# Nanobody mutations against a thioredoxin domain-containing protein from Bacteroidia

Target, a thioredoxin domain-containing protein from Bacteroidia: MNLSLSELKGLQEKRESFYIYFSAPSCGVCEALSPKLRGMMQEQFPKLKAFYIDSSLQPEFAAQLGLYTNPGILVYLDGKEVLRRSRSIGVSQVEEEIRRTYELLFN

Starting nanobody, numbered sequentially along the chain: QVQLQESGGGLVQAGGSLRLSCAASGNIKNVLYQGWYRQAPGKERELVAGITVRGGTLYADSVKGRFTISRDNAKNTVYLQMNSLKPEDTAVYYCAVELFRSATSNFDEGYWGQGTQVTVSS

In silico complex, binder last:
């Protein structure tokens, strides 16, 4: 999957809600985390669009967003960046930190 | 910083109506939620009504059907229309704002008005 900085800016200007998951093929933690994060996001936050980015194929995109390690996640709600985590990502912590804002926007 | 200016409180007979206003100014681009809370003497502050940045509304059960929250986006002003008022609605009413939390911030950014007294006599 490919996402440019100009496309990201466009999503933010349209006040979209989405997340970006950064990984690489050589990252075993990324492979273990991906299905758990995807499952939780689909179940608890179904209105978020998902972007899965291979950082090894888009290193400039990741670096310009300040993500230098894998895994990484950015969450945008109503076009605003509300969460960023890298390396050590707890799925339940991500859920807890975005739930109130998500519910205010969509429930 | 966000500044909140409340108005519209006062004394009214039971069954009457009042309209509260809350004008917001300052850094209002990041407002997620704006709401009305009330506190009667000797009681805890409680939610009355709220409106989100996308226009979603919520109400306490005790006011559903009697109170209506609305927003004038051009004036950055939220209104609470209070109909069929009861003595139990007597309280200080506070306007409050919650901002979107920044991804790099660890603190809540919320602001409160000074409060406006609503007194409902029987």
């Amino acid at each position: 999957m490919n996402l440019s900085l100009s496309e990201l800016k466009g999503l933010q200007e349209k006040r979209e809600s989405f997340y970006i998951y950064f990984s690489a093929p050589s990252c075993g933690v990324c492979e273990a985390l991906s299905p758990k994060l995807r499952g939780m996001m689909q179940e608890q936050f179904p209105k978020l669009k998902a972007f899965y980015i291979d950082s090894s194929l888009q290193p400039e995109f990741a670096a310009q967003l300040g993500l230098y390690t894998n895994p990484g996640i950015l969450v945008y709600l109503d076009g605003k960046e509300v969460l960023r985590r890298s390396r050590s990502i707890g799925v339940s912590q991500v859920e807890e930190e975005i739930r109130r804002t998500y519910e205010l926007l969509f429930n | 910083q966000v500044q909140l200016q409340e108005s519209g409180g006062g004394l009214v007979q039971a069954g009457g109506s009042l309209r509260l206003s809350c004008a917001a100014s300052g850094n209002i681009k990041n407002v997620l939620y704006q709401g009305w809370y009330r506190q009667a003497p000797g009681k805890e502050r409680e939610l009355v009504a709220g409106i989100t940045v996308r226009g979603g509304t919520l109400y306490a059960d005790s006011v559903k059907g009697r109170f209506t929250i609305s927003r004038d986006n051009a004036k950055n002003t939220v209104y609470l229309q209070m109909n069929s008022l009861k003595p139990e609605d007597t309280a200080v009413y506070y306007c409050a704002v919650e901002l979107f939390r920044s991804a790099t911030s660890n603190f809540d950014e919320g602001y409160w008005g000074q409060g406006t007294q609503v007194t409902v006599s029987s």

All structures and outcomes described here are computed predictions, not laboratory measurements.

## Round 1: Asn30→Gln, Val53→Asn, Phe100→Leu

With one mutation in each of the binder's antigen-binding loops (CDRs), predicted binding is reduced. Neither the variant nor the starting design docks reliably, so no contacts explain the difference. The starting design remains the running best.

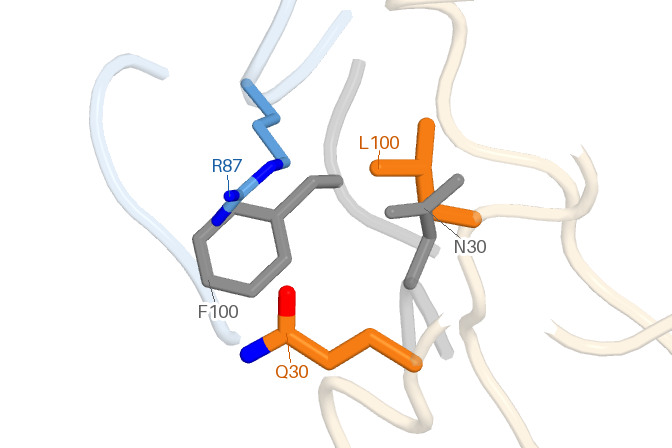
Phe100→Leu and Asn30→Gln near target Arg87, with the old binder laid onto the new pose, old side chains in gray, new ones in orange and target residues in blue. Throughout, dashed lines are the polar contacts of just the one model drawn; some don't hold up in repeat predictions, and the text doesn't count them.

## Round 2: Lys29→Asp, Thr52→Asn, Ala103→Pro

These three mutations are predicted to strengthen binding greatly, and the variant becomes the running best. A defined interface now appears. In CDR2, Asn52 hydrogen-bonds to the backbone of the target's helical Leu104 and Leu105. In CDR3, Pro103 rests against target strand residues Glu81 and Leu83 and makes a main-chain hydrogen bond with Arg84. Asp29, in CDR1, only grazes target Lys80.

Proline may stiffen the loop in a shape that suits the strand, while aspartate removes a positive charge near a lysine. The gain cannot be assigned to any one mutation.

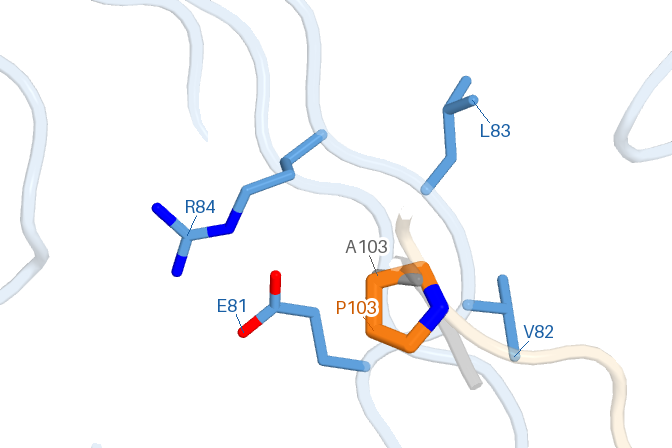
Ala103→Pro beside target Glu81, Val82, Leu83 and Arg84.

## Round 3: Leu32→Ser, Tyr33→His, Ser102→Pro

This variant is expected to be a much weaker binder and no longer docks reliably. In the running best, CDR1's Leu32 lies against target Thr101, Leu104 and Leu105, and Tyr33 also covers Leu104. Smaller, more polar residues probably cover this hydrophobic helix face poorly. Ser102 only brushes target Val82, although a proline there could reshape CDR3.

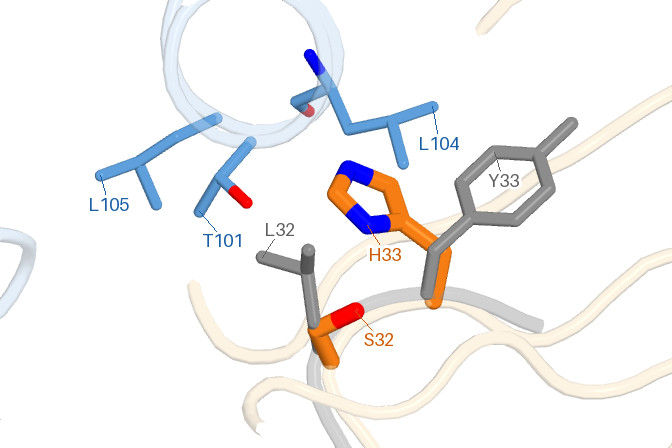
Leu32→Ser and Tyr33→His near target Thr101, Leu104 and Leu105, with the variant laid onto the earlier pose.

## Round 4: Asn52→Tyr

On its own, Asn52→Tyr is expected to hurt severely. The compact CDR2 amide reaches the backbone of target Leu104 and Leu105, whereas the tyrosine variant finds no dependable pose. A bulky ring probably cannot reproduce those hydrogen bonds and may crowd the end of the helix.

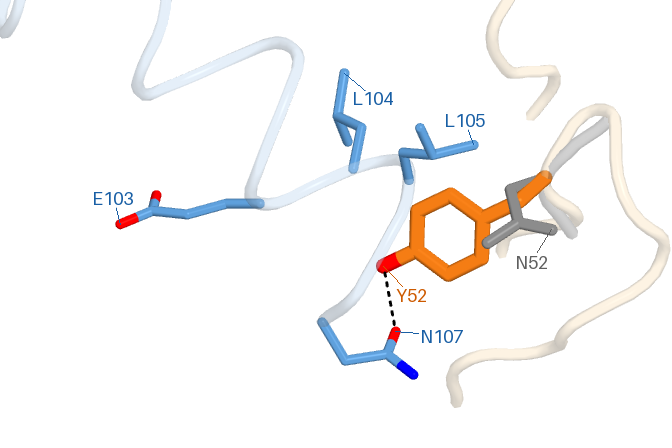
Asn52→Tyr near target Glu103, Leu104, Leu105 and Asn107.

## Round 5: Arg101→Thr

The CDR3 mutation Arg101→Thr comes out behind in the prediction. Arginine lies along target Glu97 and hydrogen-bonds to its backbone, while threonine makes only glancing contact with target Glu81 and Val82. Binder Pro103 gains contact with target Arg84, but apparently too little to compensate. The likely cost is that threonine gives up one hold on the target without establishing another.

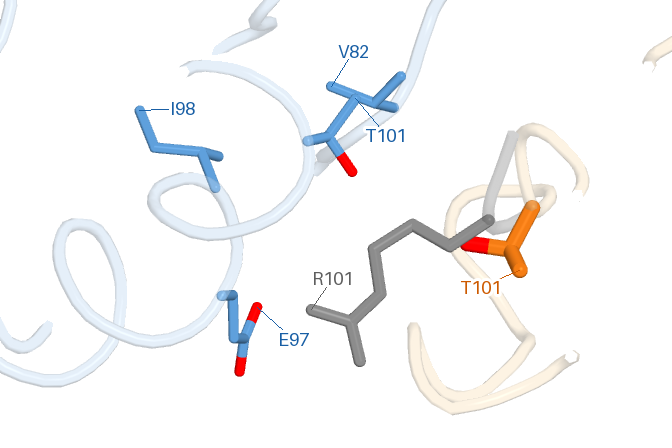
Arg101→Thr among target Val82, Glu97, Ile98 and Thr101.

## Round 6: Tyr33→Arg, Val53→Ala, Arg54→Thr

Predicted binding is sharply reduced by this set, and the pose becomes uncertain. In the running best, CDR2's Arg54 forms a salt bridge with target Asp78, lies against that residue and Leu105, and hydrogen-bonds to the backbone of Arg15, despite the nearby like charge. Threonine has neither the reach nor the charge for this role. Arginine at binder position 33 also replaces a ring on target Leu104 with a charged group, so either mutation could be responsible. Val53 has only marginal contacts to lose.

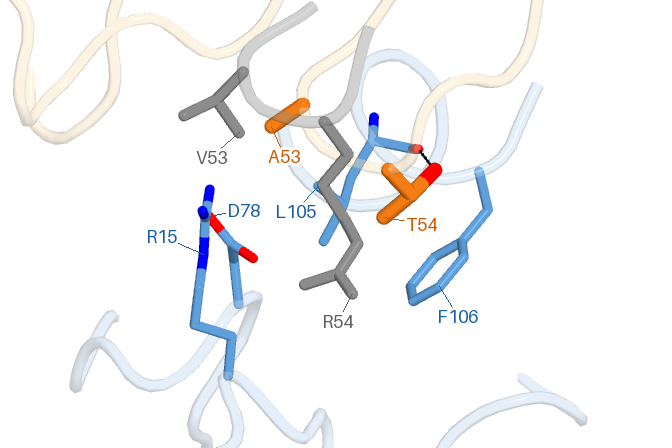
Arg54→Thr and Val53→Ala near target Arg15, Asp78, Leu105 and Phe106.

## Round 7: Arg54→His, Phe100→Ile, Pro103→Asp

Together these mutations fall far behind in the prediction, with no reliable docking. Histidine is shorter than Arg54 and mostly neutral, making it a poor partner for target Asp78. Isoleucine lacks the flat ring with which CDR3's Phe100 meets target Asp78, Lys80 and Thr101. Aspartate in place of Pro103 would bring negative charge toward target Glu81. Each could contribute.

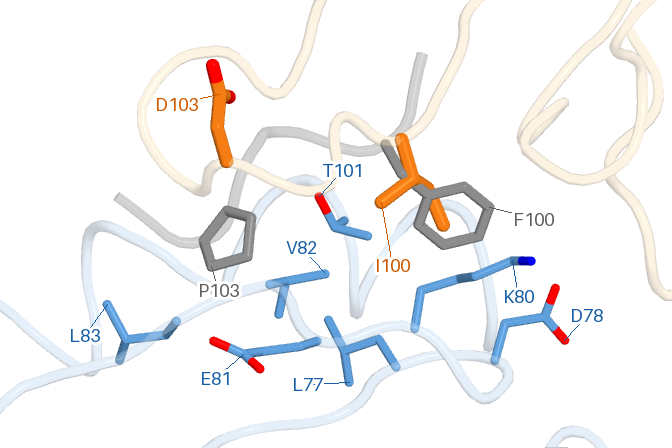
Phe100→Ile and Pro103→Asp near target Leu77, Asp78, Lys80, Glu81, Leu83 and Thr101.

## Round 8: Arg54→Trp, Glu98→Asp, Phe100→Ser

This combination is predicted to weaken binding greatly and leaves the pose unresolved. CDR3's Glu98 normally forms a salt bridge with target Arg100 and touches Leu104, and the shorter aspartate may not reach as well. Tryptophan cannot replace the charge of Arg54, and serine removes the ring of Phe100. The individual costs cannot be separated.

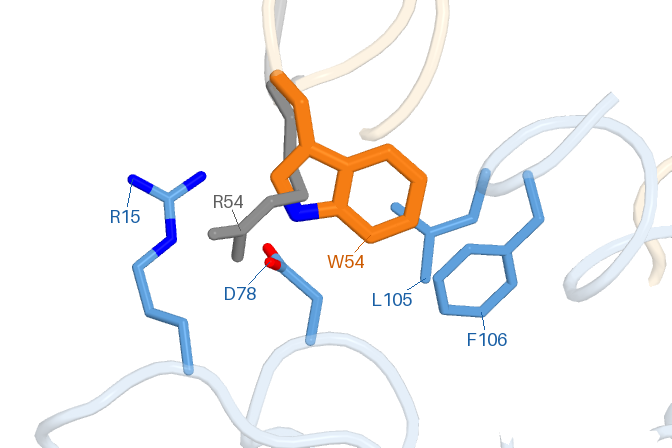
Arg54→Trp near target Arg15, Asp78, Leu105 and Phe106, with the variant laid onto the earlier pose.

## Round 9: Asp29→Phe, Leu32→Glu, Arg54→Asn

A far weaker binder is expected from these mutations, and the variant has no settled placement. Glutamate would put a charge on the target leucines that Leu32 covers, while asparagine gives up the salt bridge to target Asp78. These seem likelier causes than losing the light contact between Asp29 and target Lys80.

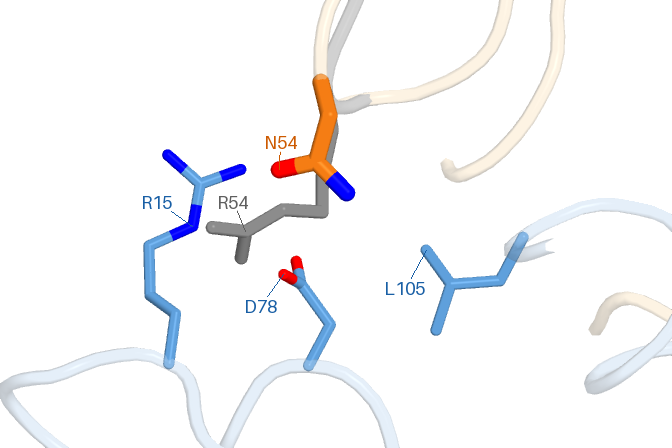
Arg54→Asn near target Arg15, Asp78 and Leu105, with the variant laid onto the earlier pose.

## Round 10: Asn52→Ile

With Asn52→Ile, predicted binding is reduced, though less than with tyrosine. Isoleucine sits against target Leu104, but its side chain cannot hydrogen-bond to the helix backbone. Binder Arg54 also loses contact with target Leu105, and Glu98 with Leu104. Target Arg85 gains a backbone hydrogen bond from binder Ser105 but comes close to the like charge of Arg101. Hydrophobic contact appears to be an inadequate substitute for the amide's hydrogen bonds.

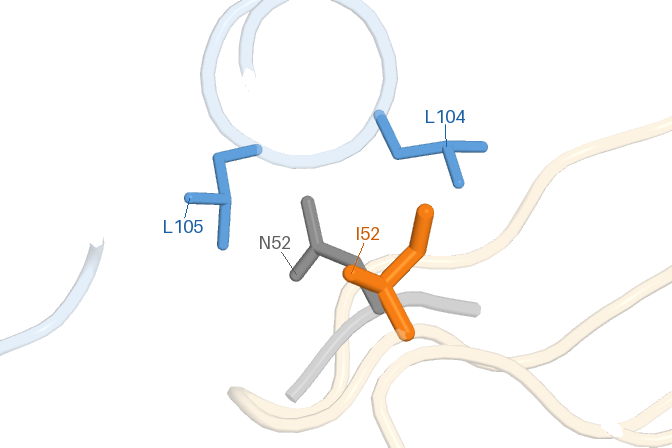
Asn52→Ile beside target Leu104 and Leu105.

## Round 11: Leu32→Thr

The single mutation Leu32→Thr is predicted to weaken binding drastically, and reliable docking is lost. Threonine is shorter and more polar, and probably cannot span target Thr101, Leu104 and Leu105 as leucine does. Losing Leu32 could therefore be enough to account for rounds 3 and 9.

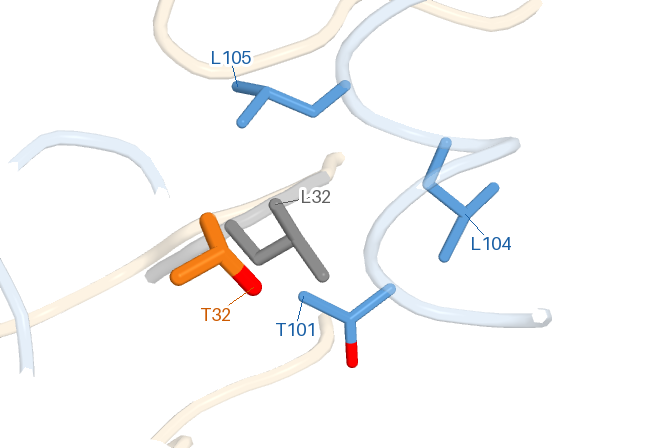
Leu32→Thr near target Thr101, Leu104 and Leu105, with the variant laid onto the earlier pose.

## Round 12: Asn30→Glu, Asn52→Ala, Pro103→His

These mutations are expected to hurt badly, leaving no trustworthy pose. They alter CDR1's hydrogen bond from Asn30 to target Lys80, remove the Asn52 amide from the helix end, and take Pro103 off the target strand. Glutamate could in principle pair with the lysine, but any such benefit is hidden in the combined result.

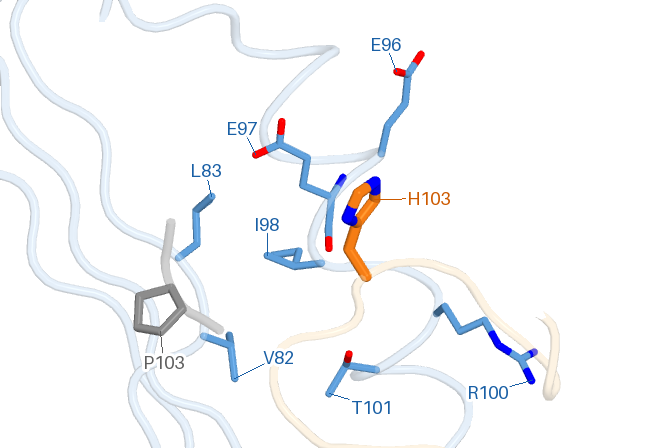
Pro103→His near target Val82, Leu83, Glu97 and Arg100, with the variant laid onto the earlier pose.

## Round 13: Leu32→Thr, Phe100→Pro, Asp108→Glu

The prediction puts this variant far behind, without a dependable pose. Leu32→Thr has that effect alone, so little can be learned about its companions. Proline removes the Phe100 ring from beside target Lys80 and Thr101, while CDR3's Asp108 has only a faint contact with target Arg100 at stake.

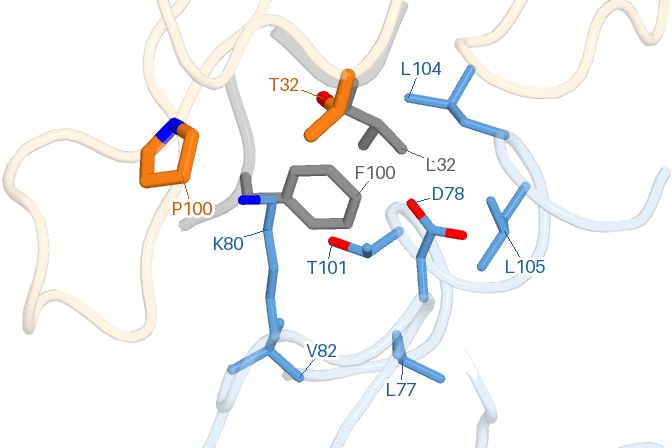
Phe100→Pro and Leu32→Thr near target Leu77, Lys80, Thr101, Leu104 and Leu105, with the variant laid onto the earlier pose.

## Round 14: Arg54→His, Phe100→Leu, Pro103→Gln

Predicted binding is greatly reduced with these mutations, and docking is uncertain. Leucine keeps binder position 100 hydrophobic, and glutamine avoids a negative charge near target Glu81, yet the result resembles round 7. Both variants surrender the Arg54 salt bridge, the aromatic ring and the proline, and any of these losses may matter.

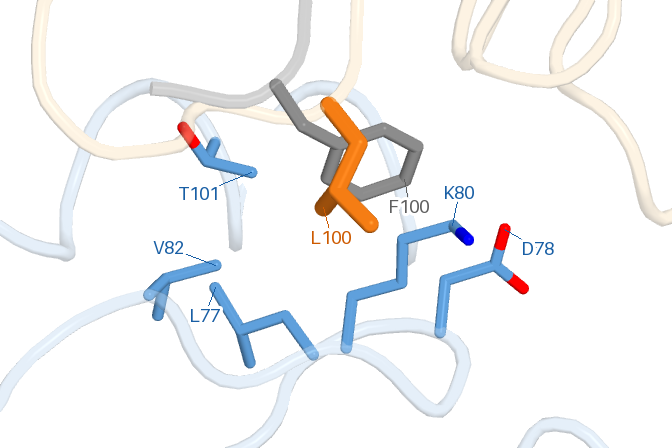
Phe100→Leu near target Leu77, Asp78, Lys80, Val82 and Thr101.

## Round 15: Leu32→Met, Tyr33→Met, Ser102→Tyr

This trio is expected to make a much weaker binder and yields no reliable pose. Methionines preserve hydrophobicity over target Leu104 but are more flexible than the leucine and ring they replace, so shape may matter too. Alternatively, tyrosine may be too large where Ser102 skims target Val82.

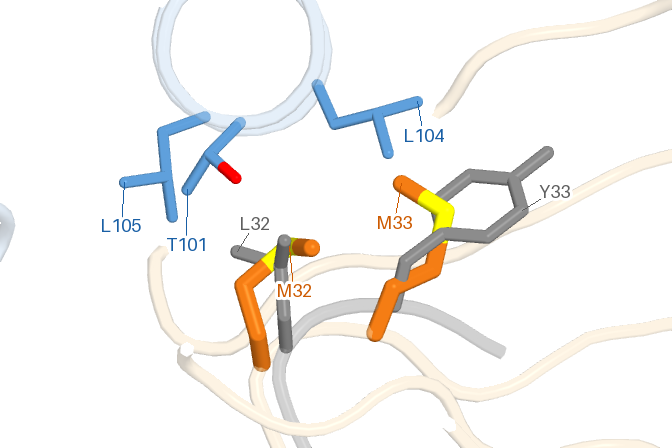
Leu32→Met and Tyr33→Met near target Thr101, Leu104 and Leu105.

## Round 16: Leu58→Arg

With Leu58→Arg in CDR2, predicted binding is improved, and the variant becomes the running best. Leucine makes no consistent contact with the target, whereas arginine reaches the backbone of target Glu103 and hydrogen-bonds to it. The C-terminal end of a helix exposes carbonyl oxygens, which probably suit a long, positively charged donor.

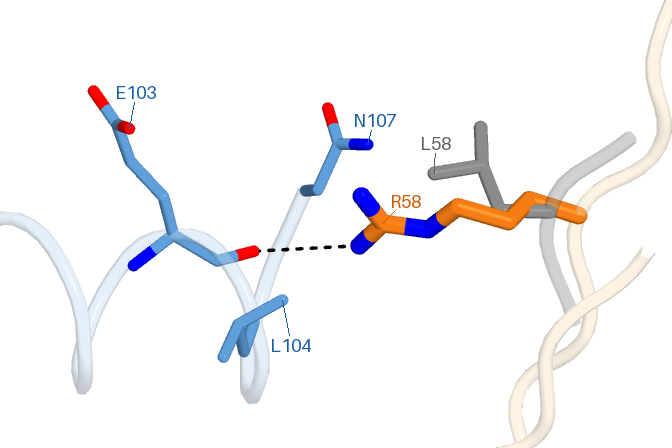
Leu58→Arg near target Glu103, Leu104 and Asn107.

## Round 17: Thr104→Glu, Ser105→Thr, Gly110→Asp

These CDR3 mutations leave predicted binding essentially unchanged and are not carried forward. None of the three positions contacts the target consistently, before or after, which may explain the tolerance. Binder Pro103 loses its main-chain hydrogen bond with target Arg84, with no evident net cost.

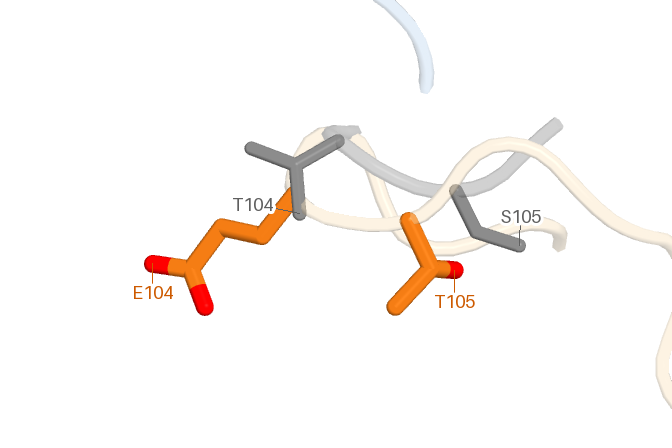
Thr104→Glu and Ser105→Thr, with no target residue close enough to be drawn.

## Round 18: Tyr33→Phe, Arg101→Pro, Gly110→Asp

This variant comes out ahead in the prediction and becomes the running best. Phe33 keeps the aromatic contact with target Leu104. Pro101 gives up arginine's interactions with target Glu97 but settles against target Val82 and Thr101, a fuller contact than threonine makes in round 5. Asp110 stays off the interface, while binder Arg58 now also lies against target Leu104 and hydrogen-bonds to its backbone. Proline's fit and rigidity offer a plausible explanation, though no variant isolates them.

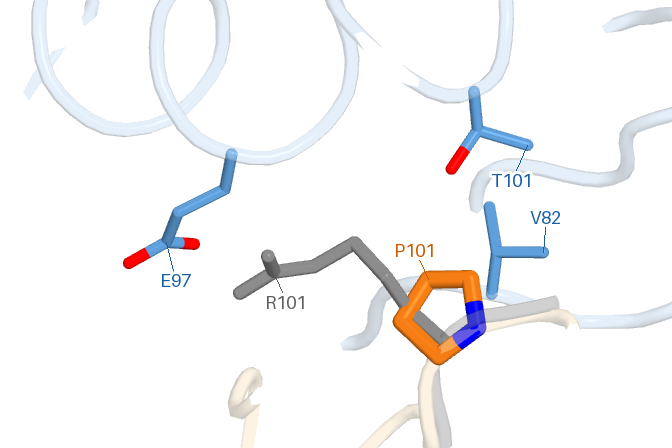
Arg101→Pro among target Val82, Glu97 and Thr101.

## The resulting design

The best design overall carries Lys29→Asp, Tyr33→Phe, Thr52→Asn, Leu58→Arg, Arg101→Pro, Ala103→Pro and Gly110→Asp. It docks with confidence and is expected to be a far stronger binder than the starting nanobody.

Final sequence: QVQLQESGGGLVQAGGSLRLSCAASGNIDNVLFQGWYRQAPGKERELVAGINVRGGTRYADSVKGRFTISRDNAKNTVYLQMNSLKPEDTAVYYCAVELFPSPTSNFDEDYWGQGTQVTVSS

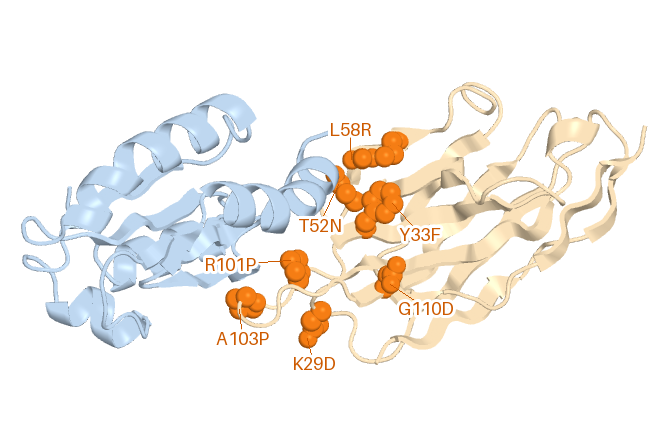
The whole final complex, with the target in pale blue, the binder in pale orange and side chains that differ from the start as orange spheres.

## What the target wants from a binder

The predictions favor hydrophobic cover for the target's C-terminal helix, with binder Leu32 against Thr101 and Leu104 and an aromatic ring at binder position 33. At the helix end they favor side chains that hydrogen-bond to the backbone: a compact Asn52 for target Leu104 and Leu105, and a long Arg58 for target Glu103, Leu104 and Asn107. Single mutations support the choices at positions 32, 52 and 58.

Along the target strand spanning Glu81 to Arg84, the favored CDR3 has prolines at 101 and 103, while Phe100 lies against target Leu77, Asp78, Lys80 and Thr101. Polar partners complete the interface, pairing binder Arg54 with target Asp78, Glu98 with target Arg100, and Asn30 with target Lys80. Support for these choices is less direct, since it comes from modelled contacts and combined mutations.

The predictions disfavor small or polar residues at binder position 32, bulky or purely hydrophobic ones at 52, and threonine at 101. Every combination that removes Arg54, Phe100 or Pro103 from the docked design also falls far behind, so these are best retained. Positions 104, 105 and 110 appear more tolerant, but changing them together brings no predicted gain.